Student: The target is a SHOCT domain-containing protein from the Terrabacteria group.

Target sequence: MKISGPQDREPTAQELQELEKLKAIIERTIADGKLTKAEFTRIKNVIRADNKVTFEEMRLVTTLIYEKIEIGELVWVWD

Starting binder sequence: NKEEEKKIEKLAMKLFLKAAALALRLFAQGKEDRADEVADKIIEEVKNEDNPREALLLAIEELEDWAEDADEYNAEALLLIAEILEEKIQ

Modelled complex:
Amino acid sequence: MKISGPQDREPTAQELQELEKLKAIIERTIADGKLTKAEFTRIKNVIRADNKVTFEEMRLVTTLIYEKIEIGELVWVWD
Amino acid sequence: NKEEEKKIEKLAMKLFLKAAALALRLFAQGKEDRADEVADKIIEEVKNEDNPREALLLAIEELEDWAEDADEYNAEALLLIAEILEEKIQ
Repeated sequence: MKISGPQDREPTAQELQELEKLKAIIERTIADGKLTKAEFTRIKNVIRADNKVTFEEMRLVTTLIYEKIEIGELVWVWD
Repeated sequence: NKEEEKKIEKLAMKLFLKAAALALRLFAQGKEDRADEVADKIIEEVKNEDNPREALLLAIEELEDWAEDADEYNAEALLLIAEILEEKIQ
């Protein structure tokens, strides 16, 4: 079975702009090395605002947040 | 108690992000057949926490919640890892 990956579809110019906005929001949010429950919820809401979470958006969240937590550069402040 | 609930939620979100990140990497590499191994590692890493099953259940719920609004590719990856985790903690 052949499963189509994200490379089968190019993002539109609007989708690229939205990715850059999302990236900026995430980077600003985690700049102090901390991520709170409320901050993560806001990022989630930004991504889901158009009712379609794209592969690129999900990859951006996991890359900017999970990987930094794993290497100790970002700390969950779960309050 | 509220302190324990916060610990479980924190652990659950870390597990969700790890599962999502690893599942998406596997799918991007064409290695989705390795999802079972990834699920085993995630469970092994948390088995010594106070409430590993509860944290894993919450992580599964978060994976499914994100999958509801995800594109087809994302949803397939998130739901695969969620299904495997759910089967392993039954």

Tutor: Every structure and binding effect discussed here is predicted, not measured.

Student: What does Arg25→Gln do in the binder's first helix?

Tutor: It is predicted to be tolerated, with binding about unchanged. Arg25 forms a salt bridge with target Glu67, while glutamine finds no lasting partner, so that bridge seems dispensable. The starting design remains the parent, the one on which the next mutation is made.

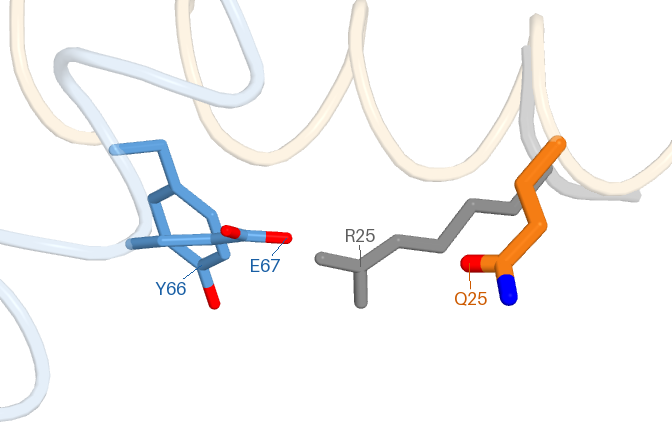
Arg25→Gln near target Tyr66 and Glu67, with the old side chain gray, the new one orange and target residues blue. Only one of the repeated predictions is pictured each time, with dashes for its possible hydrogen bonds; the text counts only contacts that most of the models share.

Student: And Ala28→Glu, further along that helix?

Tutor: Predicted binding is stronger, and this becomes the parent. Alanine has no steady contact, but glutamate reaches target Phe55 and forms a salt bridge with target Arg59, which also meets binder Leu24. The added length and complementary charge probably both help.

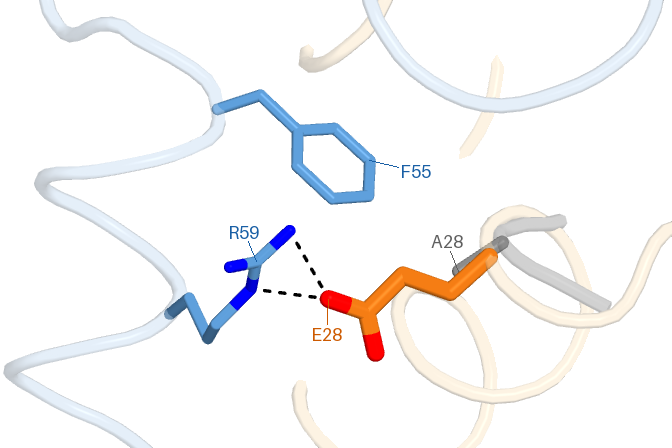
Ala28→Glu with target Phe55 and Arg59.

Student: What about Leu17→Trp, in the middle of helix 1?

Tutor: It is predicted to be severely damaging, so leucine stays. Leu17 sits against target Phe40 and Trp76. Tryptophan keeps those and adds Val61, Thr62 and Ile65, but binder Phe16, Leu24 and Phe27 lose their contacts with target Met58, Arg59 and Phe55, respectively. The bulky ring may prop the rest of the helix away.

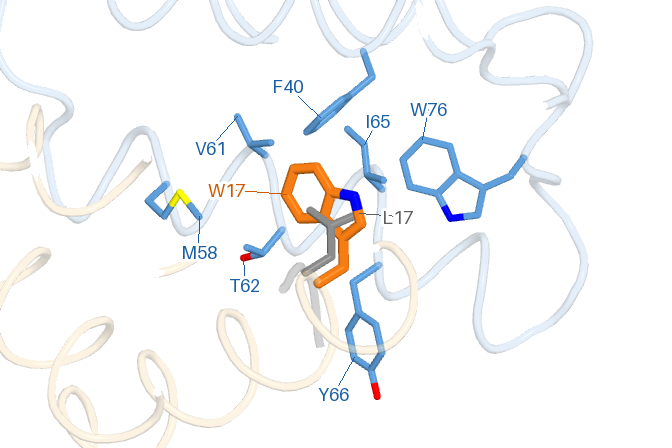
Leu17→Trp among target Phe40, Val61, Thr62, Ile65 and Trp76.

Student: How does a design fare with Ala21→Asn in helix 1, Ala70→Val in a loop and Tyr73→Phe in helix 4?

Tutor: Its predicted binding is far weaker, and none is kept. Val70 fits more closely against target Val53, but Asn21 loses target Tyr66 while keeping Thr62. Phe73 retains target Pro6 and gives up Ile3, Gly5 and Phe55. Packing around target Arg59 also loosens. No single mutation can be blamed.

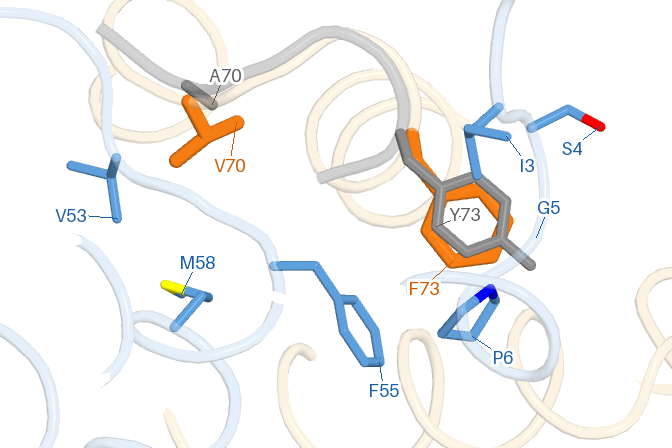
Tyr73→Phe and Ala70→Val with target Ile3, Gly5, Pro6, Val53 and Phe55.

Student: What about Tyr73→Arg alone?

Tutor: That is predicted to be advantageous, and it carries forward. Arginine still lies against target Phe55 but leaves Ile3, Gly5 and Pro6, so the target's N-terminal segment appears unnecessary. Arginine can pair well with an aromatic ring, although the contacts do not clearly explain the gain.

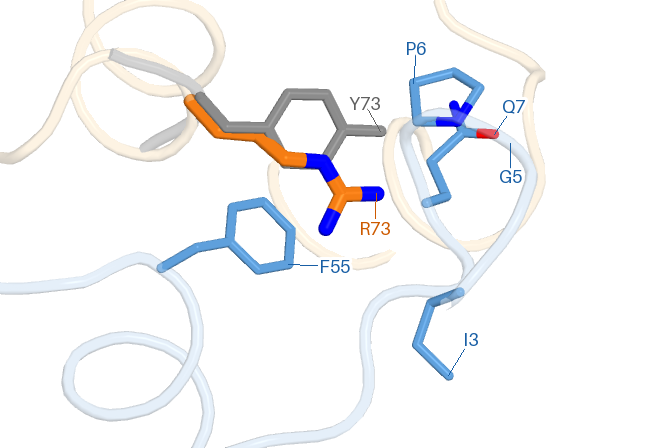
Tyr73→Arg with target Ile3, Gly5, Pro6 and Phe55.

Student: And Ala77→Gly, also in helix 4?

Tutor: Predicted binding is much weaker, so alanine stays. Its light touch on target Phe55 disappears, as does the packing of binder Phe27 against Phe55 and binder Asp69 against target Arg48. Such a small side chain hardly explains this by contact alone; glycine's flexibility may destabilize the helix.

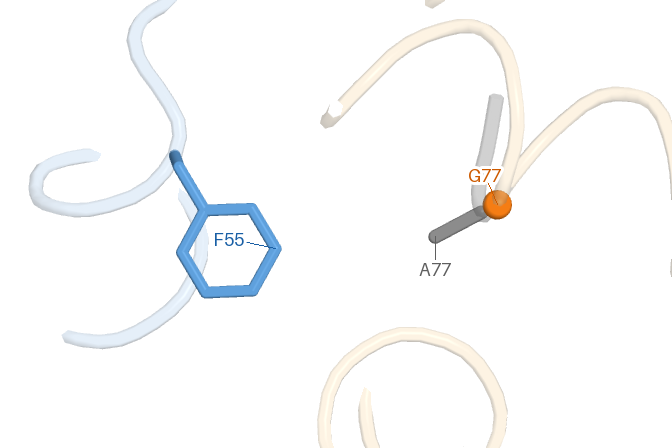
Ala77→Gly beside target Phe55.

Student: Suppose Lys14→Tyr and Ala21→Asp in helix 1 come with Glu49→Lys in a loop?

Tutor: Together they are predicted to be advantageous, and all enter the parent. Where Lys14 has no regular partner, Tyr14 meets target Tyr66, Ile69 and Glu70, hydrogen bonding to the last. Asp21 keeps alanine's contacts with target Thr62 and Tyr66 and adds a salt bridge to Arg59, though it lies near the like-charged Glu67. Binder Lys18 gains a hydrogen bond to target Tyr66, and position 49 stays off the interface. The credit belongs to the set.

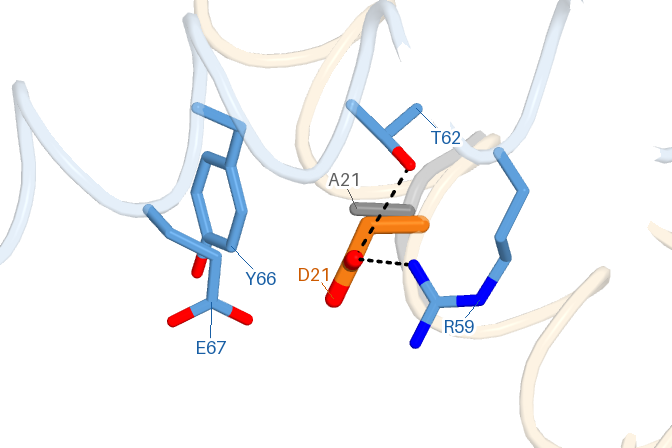
Ala21→Asp with target Arg59, Thr62, Tyr66 and Glu67.

Student: What happens with Asn74→Leu in helix 4?

Tutor: Predicted binding is stronger, making this the new parent. Asparagine hydrogen bonds to the backbone of target Val53 and touches Thr54, Phe55 and Met58. Leucine gives up the bond but nestles against all those residues, and binder Ala20 now reaches target Met58. This largely nonpolar patch seems to reward hydrophobic packing more than that hydrogen bond.

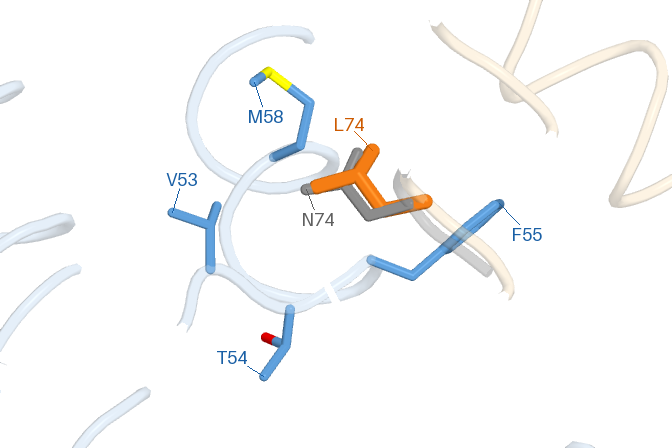
Asn74→Leu with target Val53, Thr54, Phe55 and Met58.

Student: And Lys6→Leu, early in helix 1?

Tutor: Predicted binding is essentially unchanged, and the parent stands. Lysine only grazes target Trp78 and Asp79, and leucine only grazes target Lys37 and Trp78. The position seems too peripheral for this swap to matter.

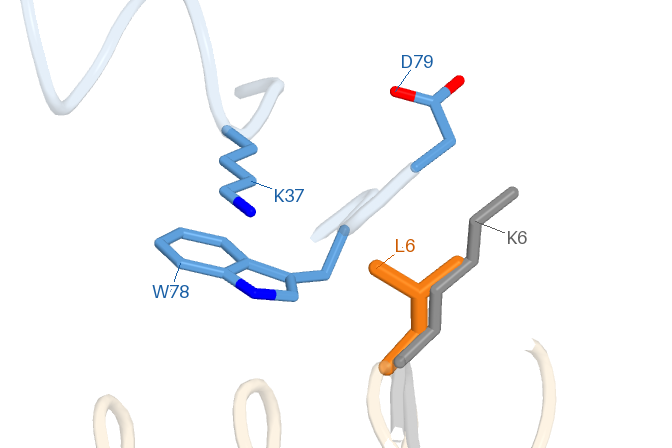
Lys6→Leu near target Lys37, Trp78 and Asp79.

Student: What does Asp69→Leu do in helix 3?

Tutor: It is predicted to be tolerated but brings no gain, so aspartate stays. Its salt bridge to target Arg48 goes, as does the one from binder Asp65 to target Lys44. Leucine still rests on target Arg48 and Asn51 and keeps the backbone hydrogen bond to Val53, which may matter more here than charge.

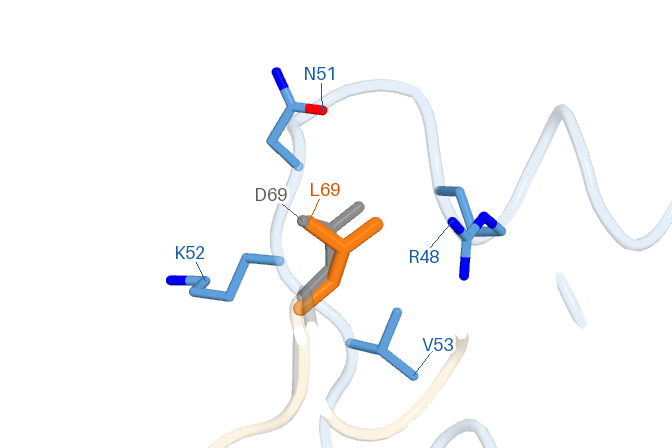
Asp69→Leu with target Arg48, Asn51, Lys52 and Val53.

Student: How about Leu24→Met and Glu28→Ile in helix 1, together with Leu74→Ala?

Tutor: The combination is predicted to be damaging and is dropped. Met24 keeps target Phe55, Met58 and Arg59 and adds Thr62. Ile28 touches target Phe55 and Arg59 but cannot form the salt bridge, and Ala74 retains only Phe55 from leucine's patch. Either loss could contribute, but this design does not separate them.

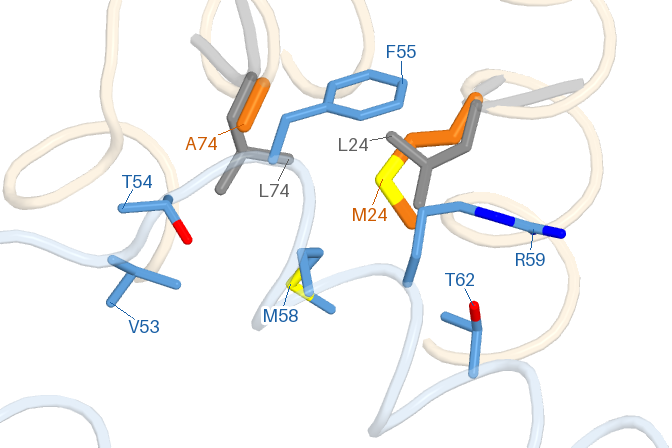
Leu24→Met and Leu74→Ala with target Val53, Thr54, Phe55, Met58, Arg59 and Thr62.

Student: What about Tyr14→His?

Tutor: Histidine is predicted to be tolerated, with little change, and the parent keeps tyrosine. The smaller ring merely brushes target Tyr66, Ile69 and Glu70 and lacks the hydrogen bond to Glu70. That suggests tyrosine's close contacts are not essential to the gain it arrived with.

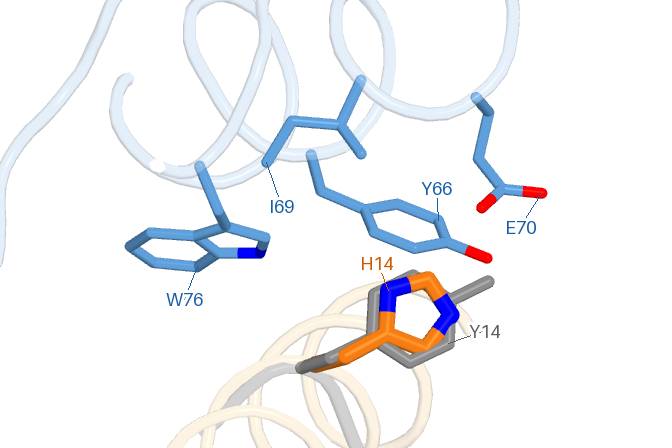
Tyr14→His with target Tyr66, Ile69, Glu70 and Trp76.

Student: And Lys18→Leu, a helical turn along?

Tutor: Predicted binding is weaker, so lysine remains. Both side chains contact target Tyr66, but leucine cannot hydrogen bond to it, and binder Tyr14 also loses its packing with target Glu70. Lysine's polar tip appears useful at this spot.

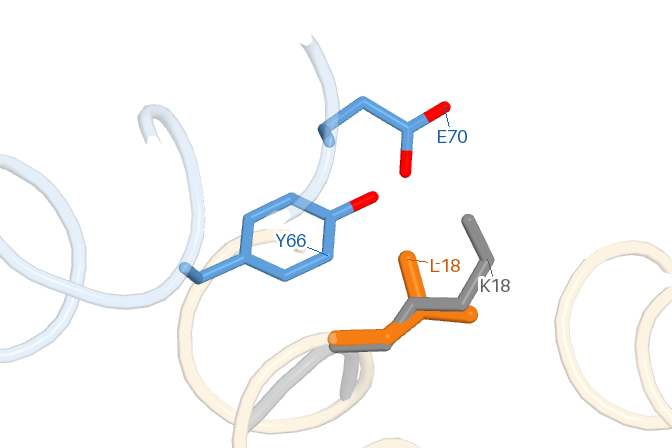
Lys18→Leu with target Tyr66 and Glu70.

Student: What comes of Leu22→Lys and Arg25→Glu in helix 1, plus Val46→Ala in helix 2?

Tutor: Predicted binding stays about level, and the parent is retained. Lys22 gains a faint contact with target Tyr66, while position 46 has no steady contact either way. Glu25 loses the bridge to target Glu67 but removes a positive charge from beside target Arg59, and binder Glu45 now lies near the like-charged target Glu70. These effects may cancel, or each may be small.

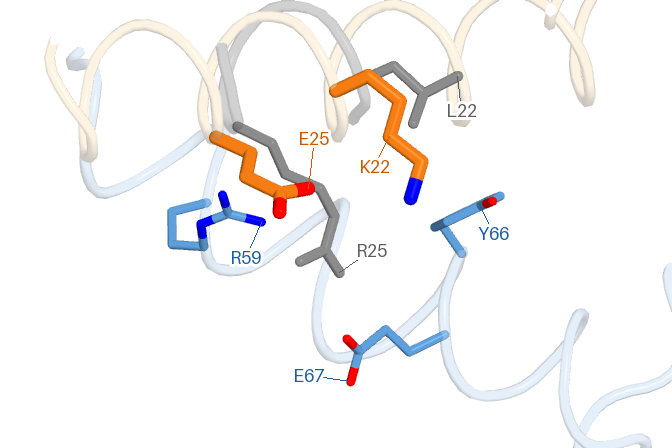
Arg25→Glu and Leu22→Lys with target Arg59, Tyr66 and Glu67.

Student: How does Glu9→Asp fare in helix 1?

Tutor: It is predicted to be tolerated, without benefit, so Glu9 stays. The shorter acid preserves the salt bridge to target Lys37 and both the hydrogen bond and packing with target Trp78. Either length seems to serve.

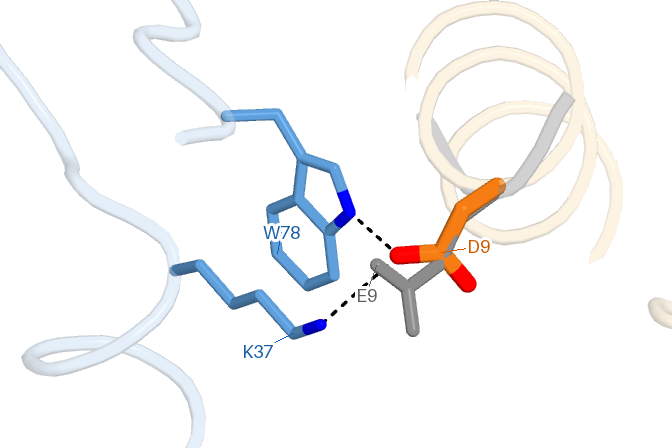
Glu9→Asp with target Lys37 and Trp78.

Student: And a design combining Leu17→Val, Lys18→Leu and Glu28→Asp?

Tutor: It is predicted to be highly damaging and is not kept. The binder shifts on the target. Val17 keeps target Tyr66 and picks up Thr62 but loses Phe40 and Trp76. Leu18 comes away from target Tyr66, and Asp28 holds neither Phe55 nor Arg59. Lys18→Leu is already unfavorable alone, and shorter reach at the other positions may add to the cost.

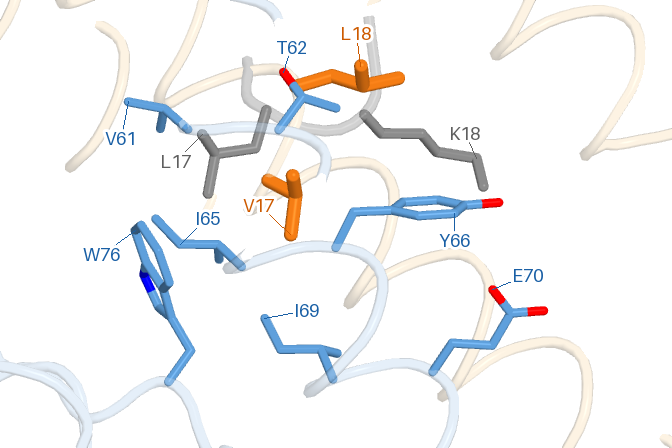
Leu17→Val and Lys18→Leu with target Thr62, Ile65, Tyr66 and Trp76.

Student: What does Leu74→Gly do?

Tutor: Weaker binding is predicted, so leucine stays. Glycine loses target Val53 and Thr54 and scarcely reaches Phe55 and Met58. Binder Phe16 and Ala20 also lose target Met58, although binder Ala70 gains it. This fits the idea that the patch needs a sizeable nonpolar side chain.

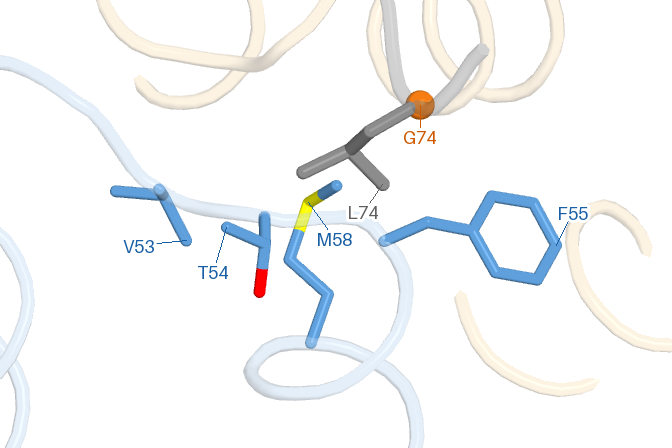
Leu74→Gly with target Val53, Thr54, Phe55 and Met58.

Student: Which design is best overall?

Tutor: The parent carrying Lys14→Tyr, Ala21→Asp, Ala28→Glu, Glu49→Lys, Tyr73→Arg and Asn74→Leu. Its predicted binding is far stronger than the starting design's, and its interface is modelled with confidence.

Final sequence: NKEEEKKIEKLAMYLFLKAADLALRLFEQGKEDRADEVADKIIEEVKNKDNPREALLLAIEELEDWAEDADERLAEALLLIAEILEEKIQ

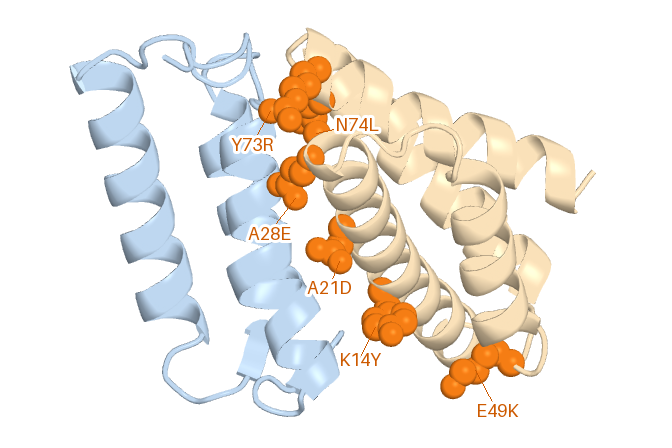
The final complex, with the target pale blue, the binder pale orange and side chains that differ from the start as orange spheres.

Student: So what does this target want from a binder?

Tutor: The predictions favor nonpolar cover for the target patch around Val53, Phe55 and Met58, supplied by binder Leu74 along with Phe16, Ala20, Leu24, Phe27 and Trp66, with Arg73 alongside. Binder Met13 and Leu17 cover target Phe40 and Trp76, and leucine appears to be the best size tried at 17.

Around that core, they favor an acid facing target Arg59, most clearly binder Glu28 and possibly Asp21, and a hydrogen bond donor such as Lys18 facing target Tyr66. The model also has binder Glu9 paired with target Lys37, helix 3 acids facing target Lys44 and Arg48, and backbone hydrogen bonds from positions 69 and 71 to target Val53. Binder positions 6, 9, 14, 25 and 69 accept the substitutions tried, so not every salt bridge seems needed.

The predictions argue against tryptophan at 17, leucine at 18, glycine at 74 or 77, and shortening the side chains at 17, 18 and 28 together.